# Mutating a minibinder against toxin RelG

The target is the bacterial toxin RelG: MDNYELRWKRSALKELRRLPPAAVLKLVELAESLTANPYPNGCRKLSGTEHTYRLRAGDYRLVYQVINGRLIIEVVKVGHRKEVYR

The starting minibinder is: SIRRIFRTLYAVQGMDEISEEKLKKMKDALVKKVKRIAREKGLNPKEERRVAIKELLKYYQYLQRKLAQ

Co-folded model of the target and the binder:
């Protein structure tokens, strides 16, 4: 049973559009898995934030926020590890 | 769920208004095709999932070509 609703910022959708199709599907599948478990092994909380986390998908990164009071996960950024690190 | 993945793939291409009825039809068609292939080839669940992923990639690439025009 999925306890969270997944949402995407429009900017994150635009970032996905720039990525190779295989990366897009991998990131979307990873994001969908968060609805059952918002804190999977390998997630890292971004320092200086209360509710923002990062996950790896190969050479790509998925940044999301967990809004626990509303049971919402919002993907706020995706990109190649070089782009996210800058 | 596959239906939510289809909605997201539409949104990535800038087509973020798609009816739930259309999403269900697309999901049902994909599941039916994947099940047929799995039955014909005797695929286990892991192999069946890989077929489902391959079909999703074909669909996404189709959307990309459609919008490039």
């Amino acid at each position: 049973m999925d306890n969270y609703e997944l949402r995407w910022k429009r900017s994150a959708l635009k970032e996905l559009r720039r990525l190779p199709p295989a990366a897009v599907l991998k990131l979307v599948e990873l994001a969908e898995s968060l609805t059952a478990n918002p804190y999977p092994n390998g997630c890292r909380k971004l320092s200086g934030t209360e509710h923002t986390y990062r996950l790896r998908a190969g050479d790509y990164r998925l940044v999301y926020q967990v809004i626990n009071g509303r049971l919402i996960i919002e993907v706020v950024k995706v990109g190649h590890r070089k782009e996210v690190y800058r | 769920s596959i239906r939510r993945i289809f909605r997201t793939l539409y949104a990535v291409q800038g087509m973020d208004e798609i009816s739930e009825e259309k999403l269900k039809k697309m999901k049902d068609a994909l599941v039916k095709k994947v099940k047929r292939i799995a039955r014909e080839k005797g695929l286990n669940p892991k192999e069946e999932r890989r077929v489902a992923i391959k079909e999703l990639l074909k669909y996404y690439q189709y959307l990309q070509r459609k919008l490039a025009q």

All structures and binding outcomes here are computed predictions, not laboratory measurements.

1. The first candidate makes R4K in the binder's first helix, where R4 rests against the target's E32 and forms a salt bridge with it. True or false: it is predicted to outperform the starting design? False, it underperforms. K4 still touches E32, but the salt bridge is gone despite the conserved charge, and that uncompensated loss probably explains the drop.

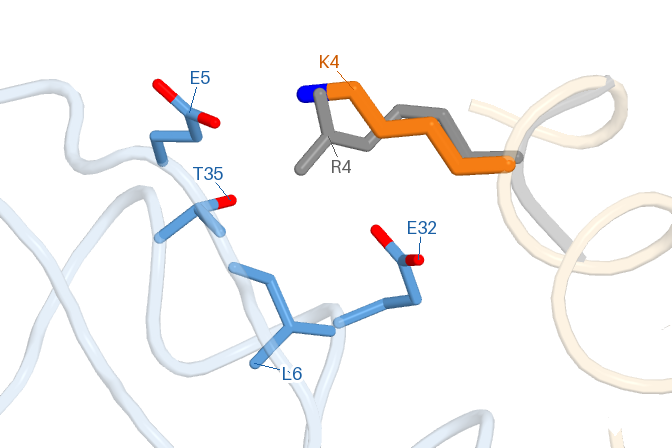
R4K, with the old side chain in gray, the new one in orange, and target residues E5, L6, E32 and T35 in blue. Throughout, dashed lines are the polar contacts of just the one model drawn; the text follows the consensus of the predictions, so the two can differ.

2. Next come V12W and R49Q. V12 touches the target's L16 and R17, with a backbone hydrogen bond to R17, while R49 forms a salt bridge with target E29. How does this candidate stack up against the starting design on predicted binding? Far behind it. No reliable bound structure emerges. Tryptophan may be too bulky, and glutamine gives up a charge pair, but the two effects cannot be separated.

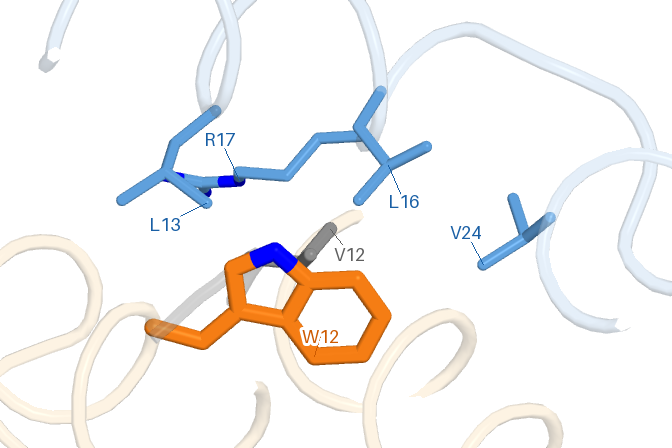
V12W beside target residues L13, L16, R17 and V24.

3. This candidate combines R4N, I5H, L56W and Y60I. On the target, R4 meets E32, I5 meets V28, L56 meets L25, and Y60 covers P21 and V24. Does predicted affinity go up or down? Down, a long way. The binder cannot be placed with confidence, perhaps because its first and third helices are both reshaped where they meet the target.

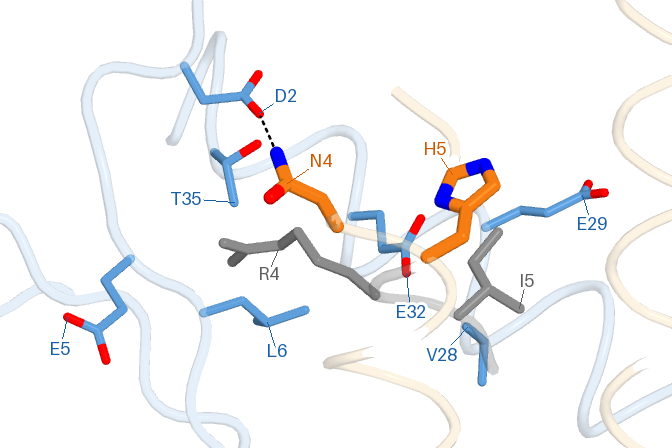
I5H and R4N near target residues including V28, E29 and E32.

4. V12I adds one carbon to the valine lying against the target's L16 and R17. What is the net effect on predicted binding? A large gain, making this the current lead. I12 keeps both neighbors, though without the backbone hydrogen bond, and binder Y60 now also reaches target L25. Isoleucine probably fills the space better while preserving valine's branching near the backbone.

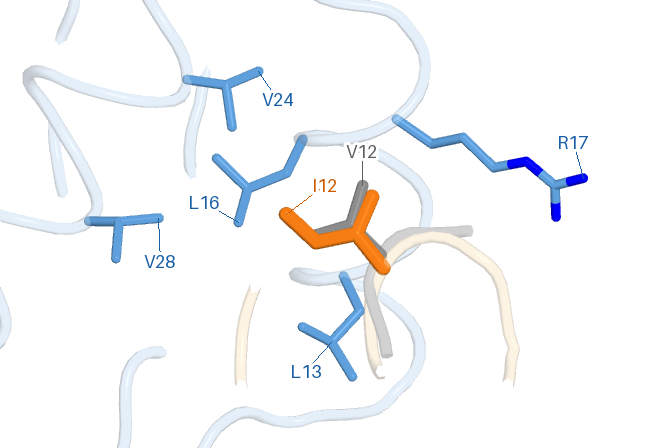
V12I among target residues L13, L16, R17, V24 and V28.

5. I5Q and L9M alter the first helix, where I5 sits against the target's V28 and L9 only grazes its V24 and L25. Is this candidate expected to gain or lose affinity relative to the current lead? It loses affinity. Q5 merely brushes target V28 and E32, M9 hardly reaches L25, and binder L56 and Y60 both lose their hold on L25. A polar glutamine facing nonpolar V28 is a plausible cause, though M9 may contribute.

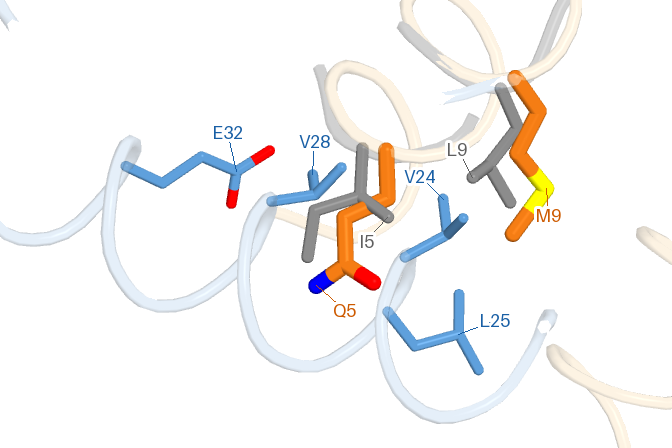
I5Q and L9M with target residues V24, L25, V28 and E32.

6. L57W puts a broad aromatic side chain in the third helix, where leucine rests on the target's P21. Is modelled binding tightened or loosened? Greatly loosened, by the look of it. No convincing complex forms, so there are no new contacts to inspect. With only one mutation involved, a reasonable inference is that tryptophan is too large for this spot.

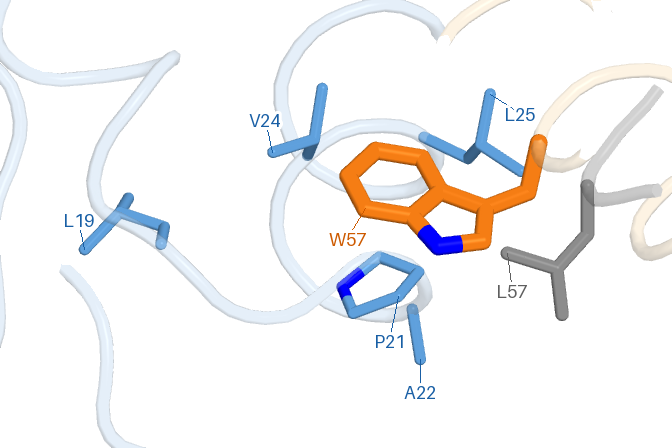
L57W beside target residues L19, P21, A22, V24 and L25.

7. I5M, L9A, Y60L and Q61M arrive together. On the target, I5 touches V28, L9 skims V24 and L25, Y60 spans P21, V24 and L25, and Q61 leans on P21. True or false: this candidate is predicted to beat the current lead? False, it falls far short. Its position on the target is uncertain. Shrinking binder residues 9 and 60 could hollow out the nonpolar interface, but no single mutation can be blamed.

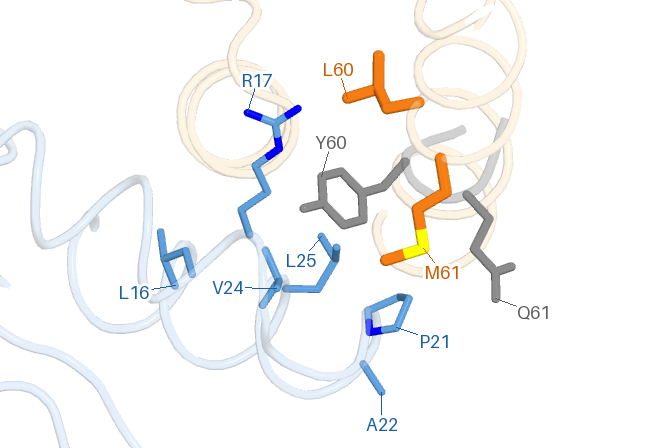
Y60L and Q61M overlaid on the earlier design's pose, near target residues including P21, V24 and L25.

8. L56Q and Y60I change two third-helix residues that share the target's L25, with Y60 also covering its P21 and V24. How does the pair compare with the current lead on predicted binding? Far behind it. The prediction settles on no dependable arrangement. Adding a polar group and removing an aromatic ring may together leave this greasy patch poorly covered.

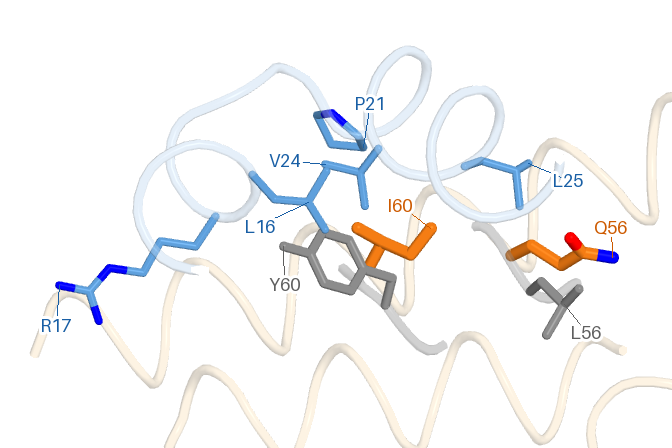
Y60I and L56Q with target residues L16, R17, P21, V24 and L25.

9. R4Y replaces the arginine paired with the target's E32, and L57M replaces the leucine on its P21. Would you expect computed affinity to move up or down? Sharply down. Y4 barely reaches E32, while M57 spreads over target P21, A22 and L25. Binder L9 gains contact with L25 as Y60 loses it. The missing salt bridge, the rearranged packing or both could be responsible.

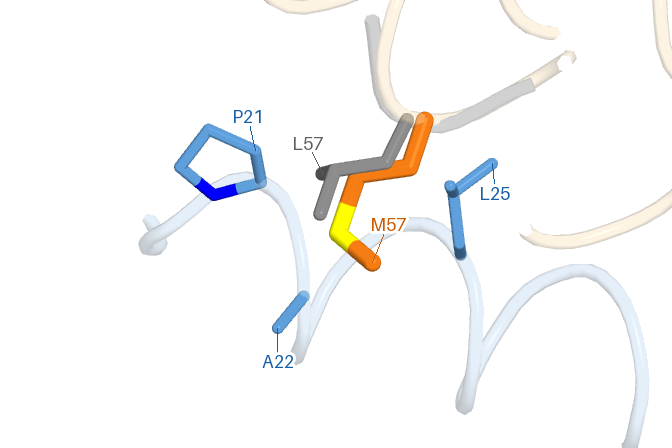
L57M beside target residues P21, A22 and L25.

10. The binder's Q13 lightly touches the target's R17, while its E17 lies in a loop with no steady target contact. What is the net predicted effect of Q13L with E17A? A gain in binding, and both mutations join the current lead. Binder L13 now lies against R17 and makes a backbone hydrogen bond to it, although R49 loses its salt bridge to target E29. Leucine plausibly suits the nonpolar stem of arginine, but E17A may also help.

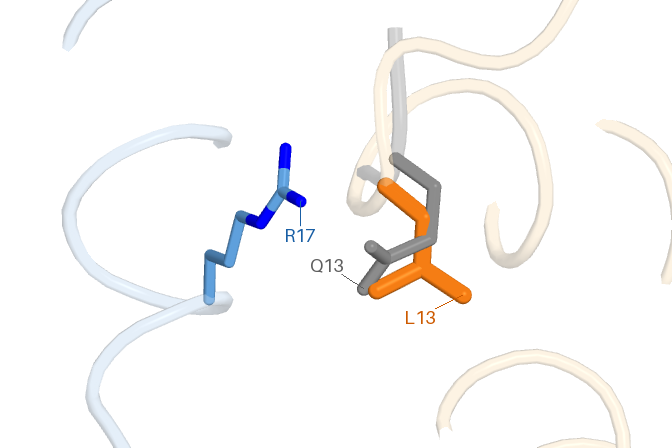
Q13L beside target residue R17.

11. R4L, A11K, I12Y and L13R all fall in the first helix. Binder R4 pairs with target E32, A11 touches target L13, I12 meets target L16 and R17, and the binder's own L13 holds R17. Does predicted affinity rise or fall? It falls steeply, and no trustworthy binding mode remains. Crowding by tyrosine and new positive charges near target R17 are both possible causes.

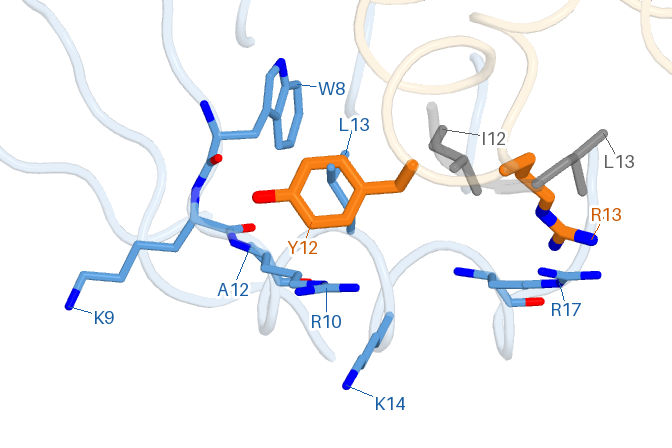
I12Y and L13R overlaid on the earlier design's pose, near target residues including W8, L13, K14 and R17.

12. I12M swaps the branched side chain on the target's L16 and R17 for a longer, flexible one. Does modelled binding tighten or loosen? It loosens considerably. M12 keeps both neighbors and adds target V24, but the backbone hydrogen bonds from binder S1 to target E32 and binder L13 to target R17 disappear, as does Y60's contact with target L25. The longer chain seems to unsettle the surrounding fit.

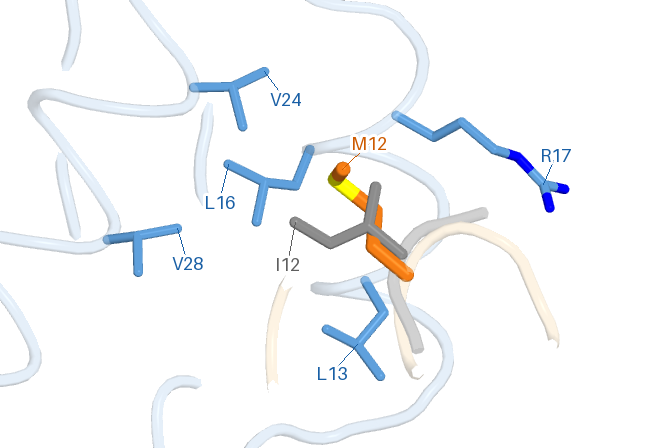
I12M among target residues L13, L16, R17, V24 and V28.

13. Q64Y sits late in the third helix, where glutamine just grazes the target's P21. True or false: it is predicted to outperform the current lead? False, it does worse. Y64 makes only a glancing contact with target R17, and binder L13 stops packing against that arginine. The ring may disturb a useful contact without replacing it.

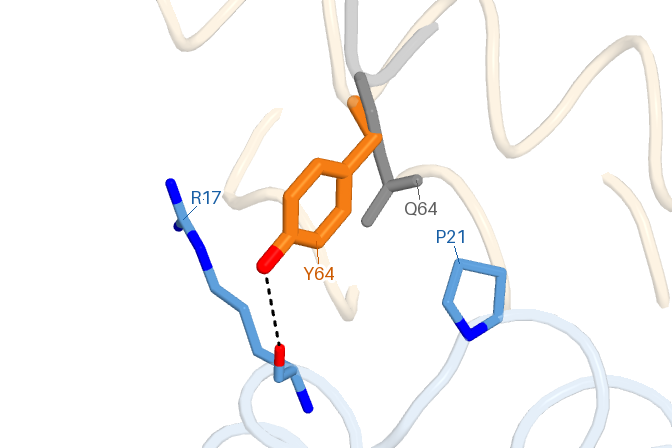
Q64Y with target residues R17 and P21.

14. This candidate carries R4N, E20D, M26L and I53M. R4 forms the salt bridge to target E32, I53 touches target E29, and E20 and M26 sit in the binder's second helix without steady target contacts. Where does it stand on predicted binding? Ahead, so all four mutations enter the current lead. N4 scarcely touches E32, but M53 reaches target L25 as well as E29, and R49 regains its salt bridge to E29. Binder L9 also settles against L25 as L56 lets go. These gains may outweigh the lost charge pair, though no one mutation can take the credit.

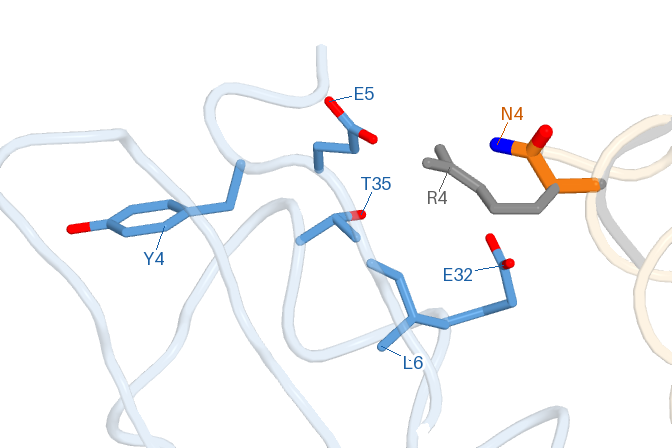
R4N near target residues Y4, E5, L6, E32 and T35.

15. N44S changes a binder loop residue that has no lasting contact with the target. Does it push predicted affinity up or down? Neither direction, it seems, and the current lead stays. S44 makes no steady contact either, which probably explains why exchanging these small polar residues matters so little.

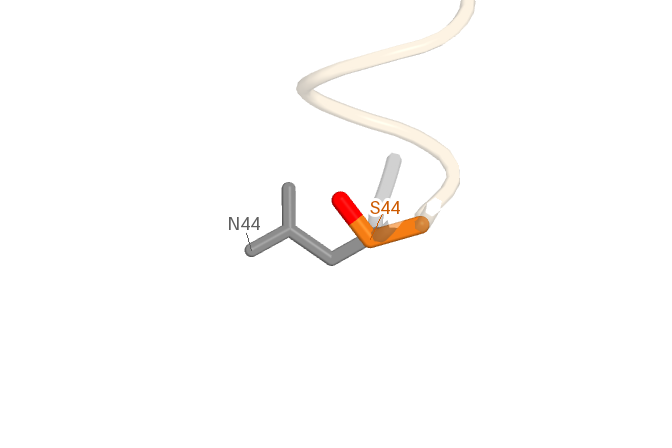
N44S, with no target residue close enough to be drawn.

16. Now come S1H, L13V, R49V and L57F. Binder S1 and L13 make backbone hydrogen bonds to target E32 and R17 respectively, R49 pairs with target E29, and L57 rests on target P21 and L25. What is the net effect on computed binding? A large loss, with no credible docked structure. Phenylalanine may crowd position 57, as tryptophan appears to, but the other mutations cloud that reading.

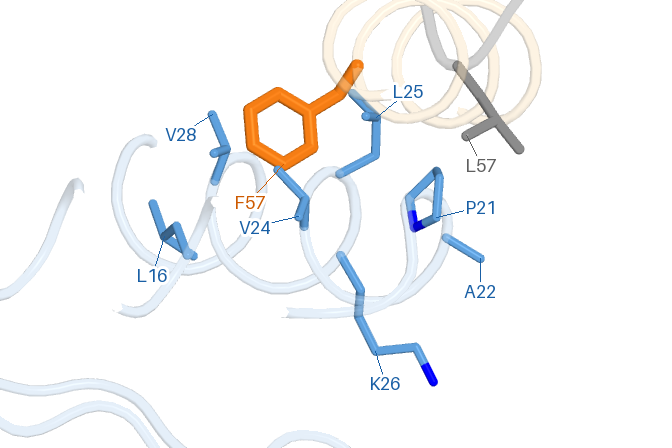
L57F overlaid on the earlier design's pose, near target residues including P21, A22, V24 and L25.

17. This candidate makes L9M, R49L, L57P and L67A. On the target, L9 touches L25, R49 pairs with E29, L57 covers P21 and L25, and L67 brushes R17. Is it predicted to gain or lose affinity? It loses a great deal. M9 keeps L25, P57 adds target A22, and binder L56 returns to L25, but L49 and A67 make no steady contact. Binder I5 also loses target E32, and binder L13 loses its hydrogen bond to R17. Proline's tendency to distort helices and the missing salt bridge are both likely suspects.

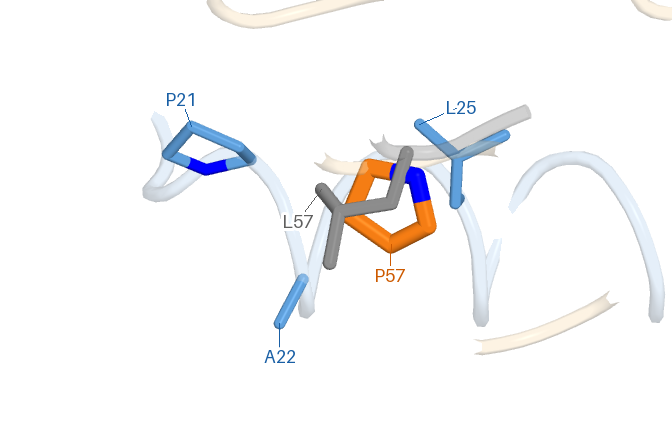
L57P beside target residues P21, A22 and L25.

18. A11R lengthens the alanine resting on the target's L13, and R49Y replaces the arginine paired with its E29. Is predicted binding tightened or loosened? Seemingly neither, so the current lead stays. R11 still touches target L13, Y49 lies against E29 and hydrogen bonds to it, and binder L9 loses target L25. Tyrosine's new interactions may stand in for the salt bridge.

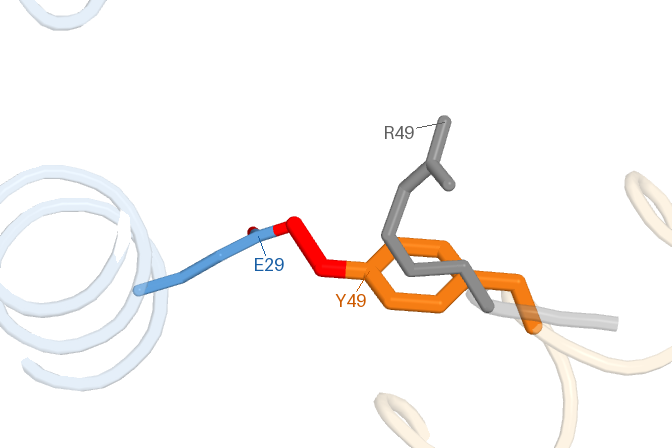
R49Y beside target residue E29.

The best design overall is candidate 14, which carries R4N, V12I, Q13L, E17A, E20D, M26L and I53M. It has a confidently modelled interface and is predicted to bind far better than the starting design.

Its sequence is: SIRNIFRTLYAILGMDAISDEKLKKLKDALVKKVKRIAREKGLNPKEERRVAMKELLKYYQYLQRKLAQ

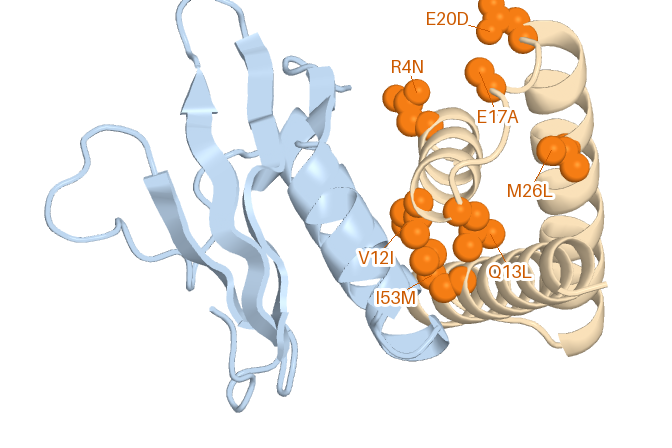
The final complex, with the target in pale blue, the binder in pale orange, and side chains that differ from the start as orange spheres.

The predictions favor a binder that lays two helices across RelG's nonpolar surface, with side chains of closely matched size. In the first helix, the clearest preference is isoleucine at position 12, against target L16 and R17, where it does far better than valine or methionine. Leucine at position 13 appears to suit target R17, although it arrives alongside another mutation. Binder I5, T8, L9 and A11 complete this face over the target's W8, L13, L25 and V28.

In the third helix, the favored set is M53, L57, Y60 and Q61, which together cover target P21, V24, L25 and E29. Leucine is strongly preferred to tryptophan at position 57. Every candidate that replaces Y60 fares far worse, though none tests that position alone.

The polar contacts look more adaptable. Target E29 seems to accept either arginine or a hydrogen-bonding tyrosine at binder position 49. At position 4, arginine beats lysine, yet the best design manages with asparagine while its S1 and I5 engage target E32.

The predictions argue against bulky aromatics at binder positions 12 and 57, tyrosine at 64, polar replacements facing target L25 and V28, and proline within the third helix, though several of these warnings rest on combined mutations. They favor side chains that fit while preserving their neighbors' contacts over ones that simply reach more of the target.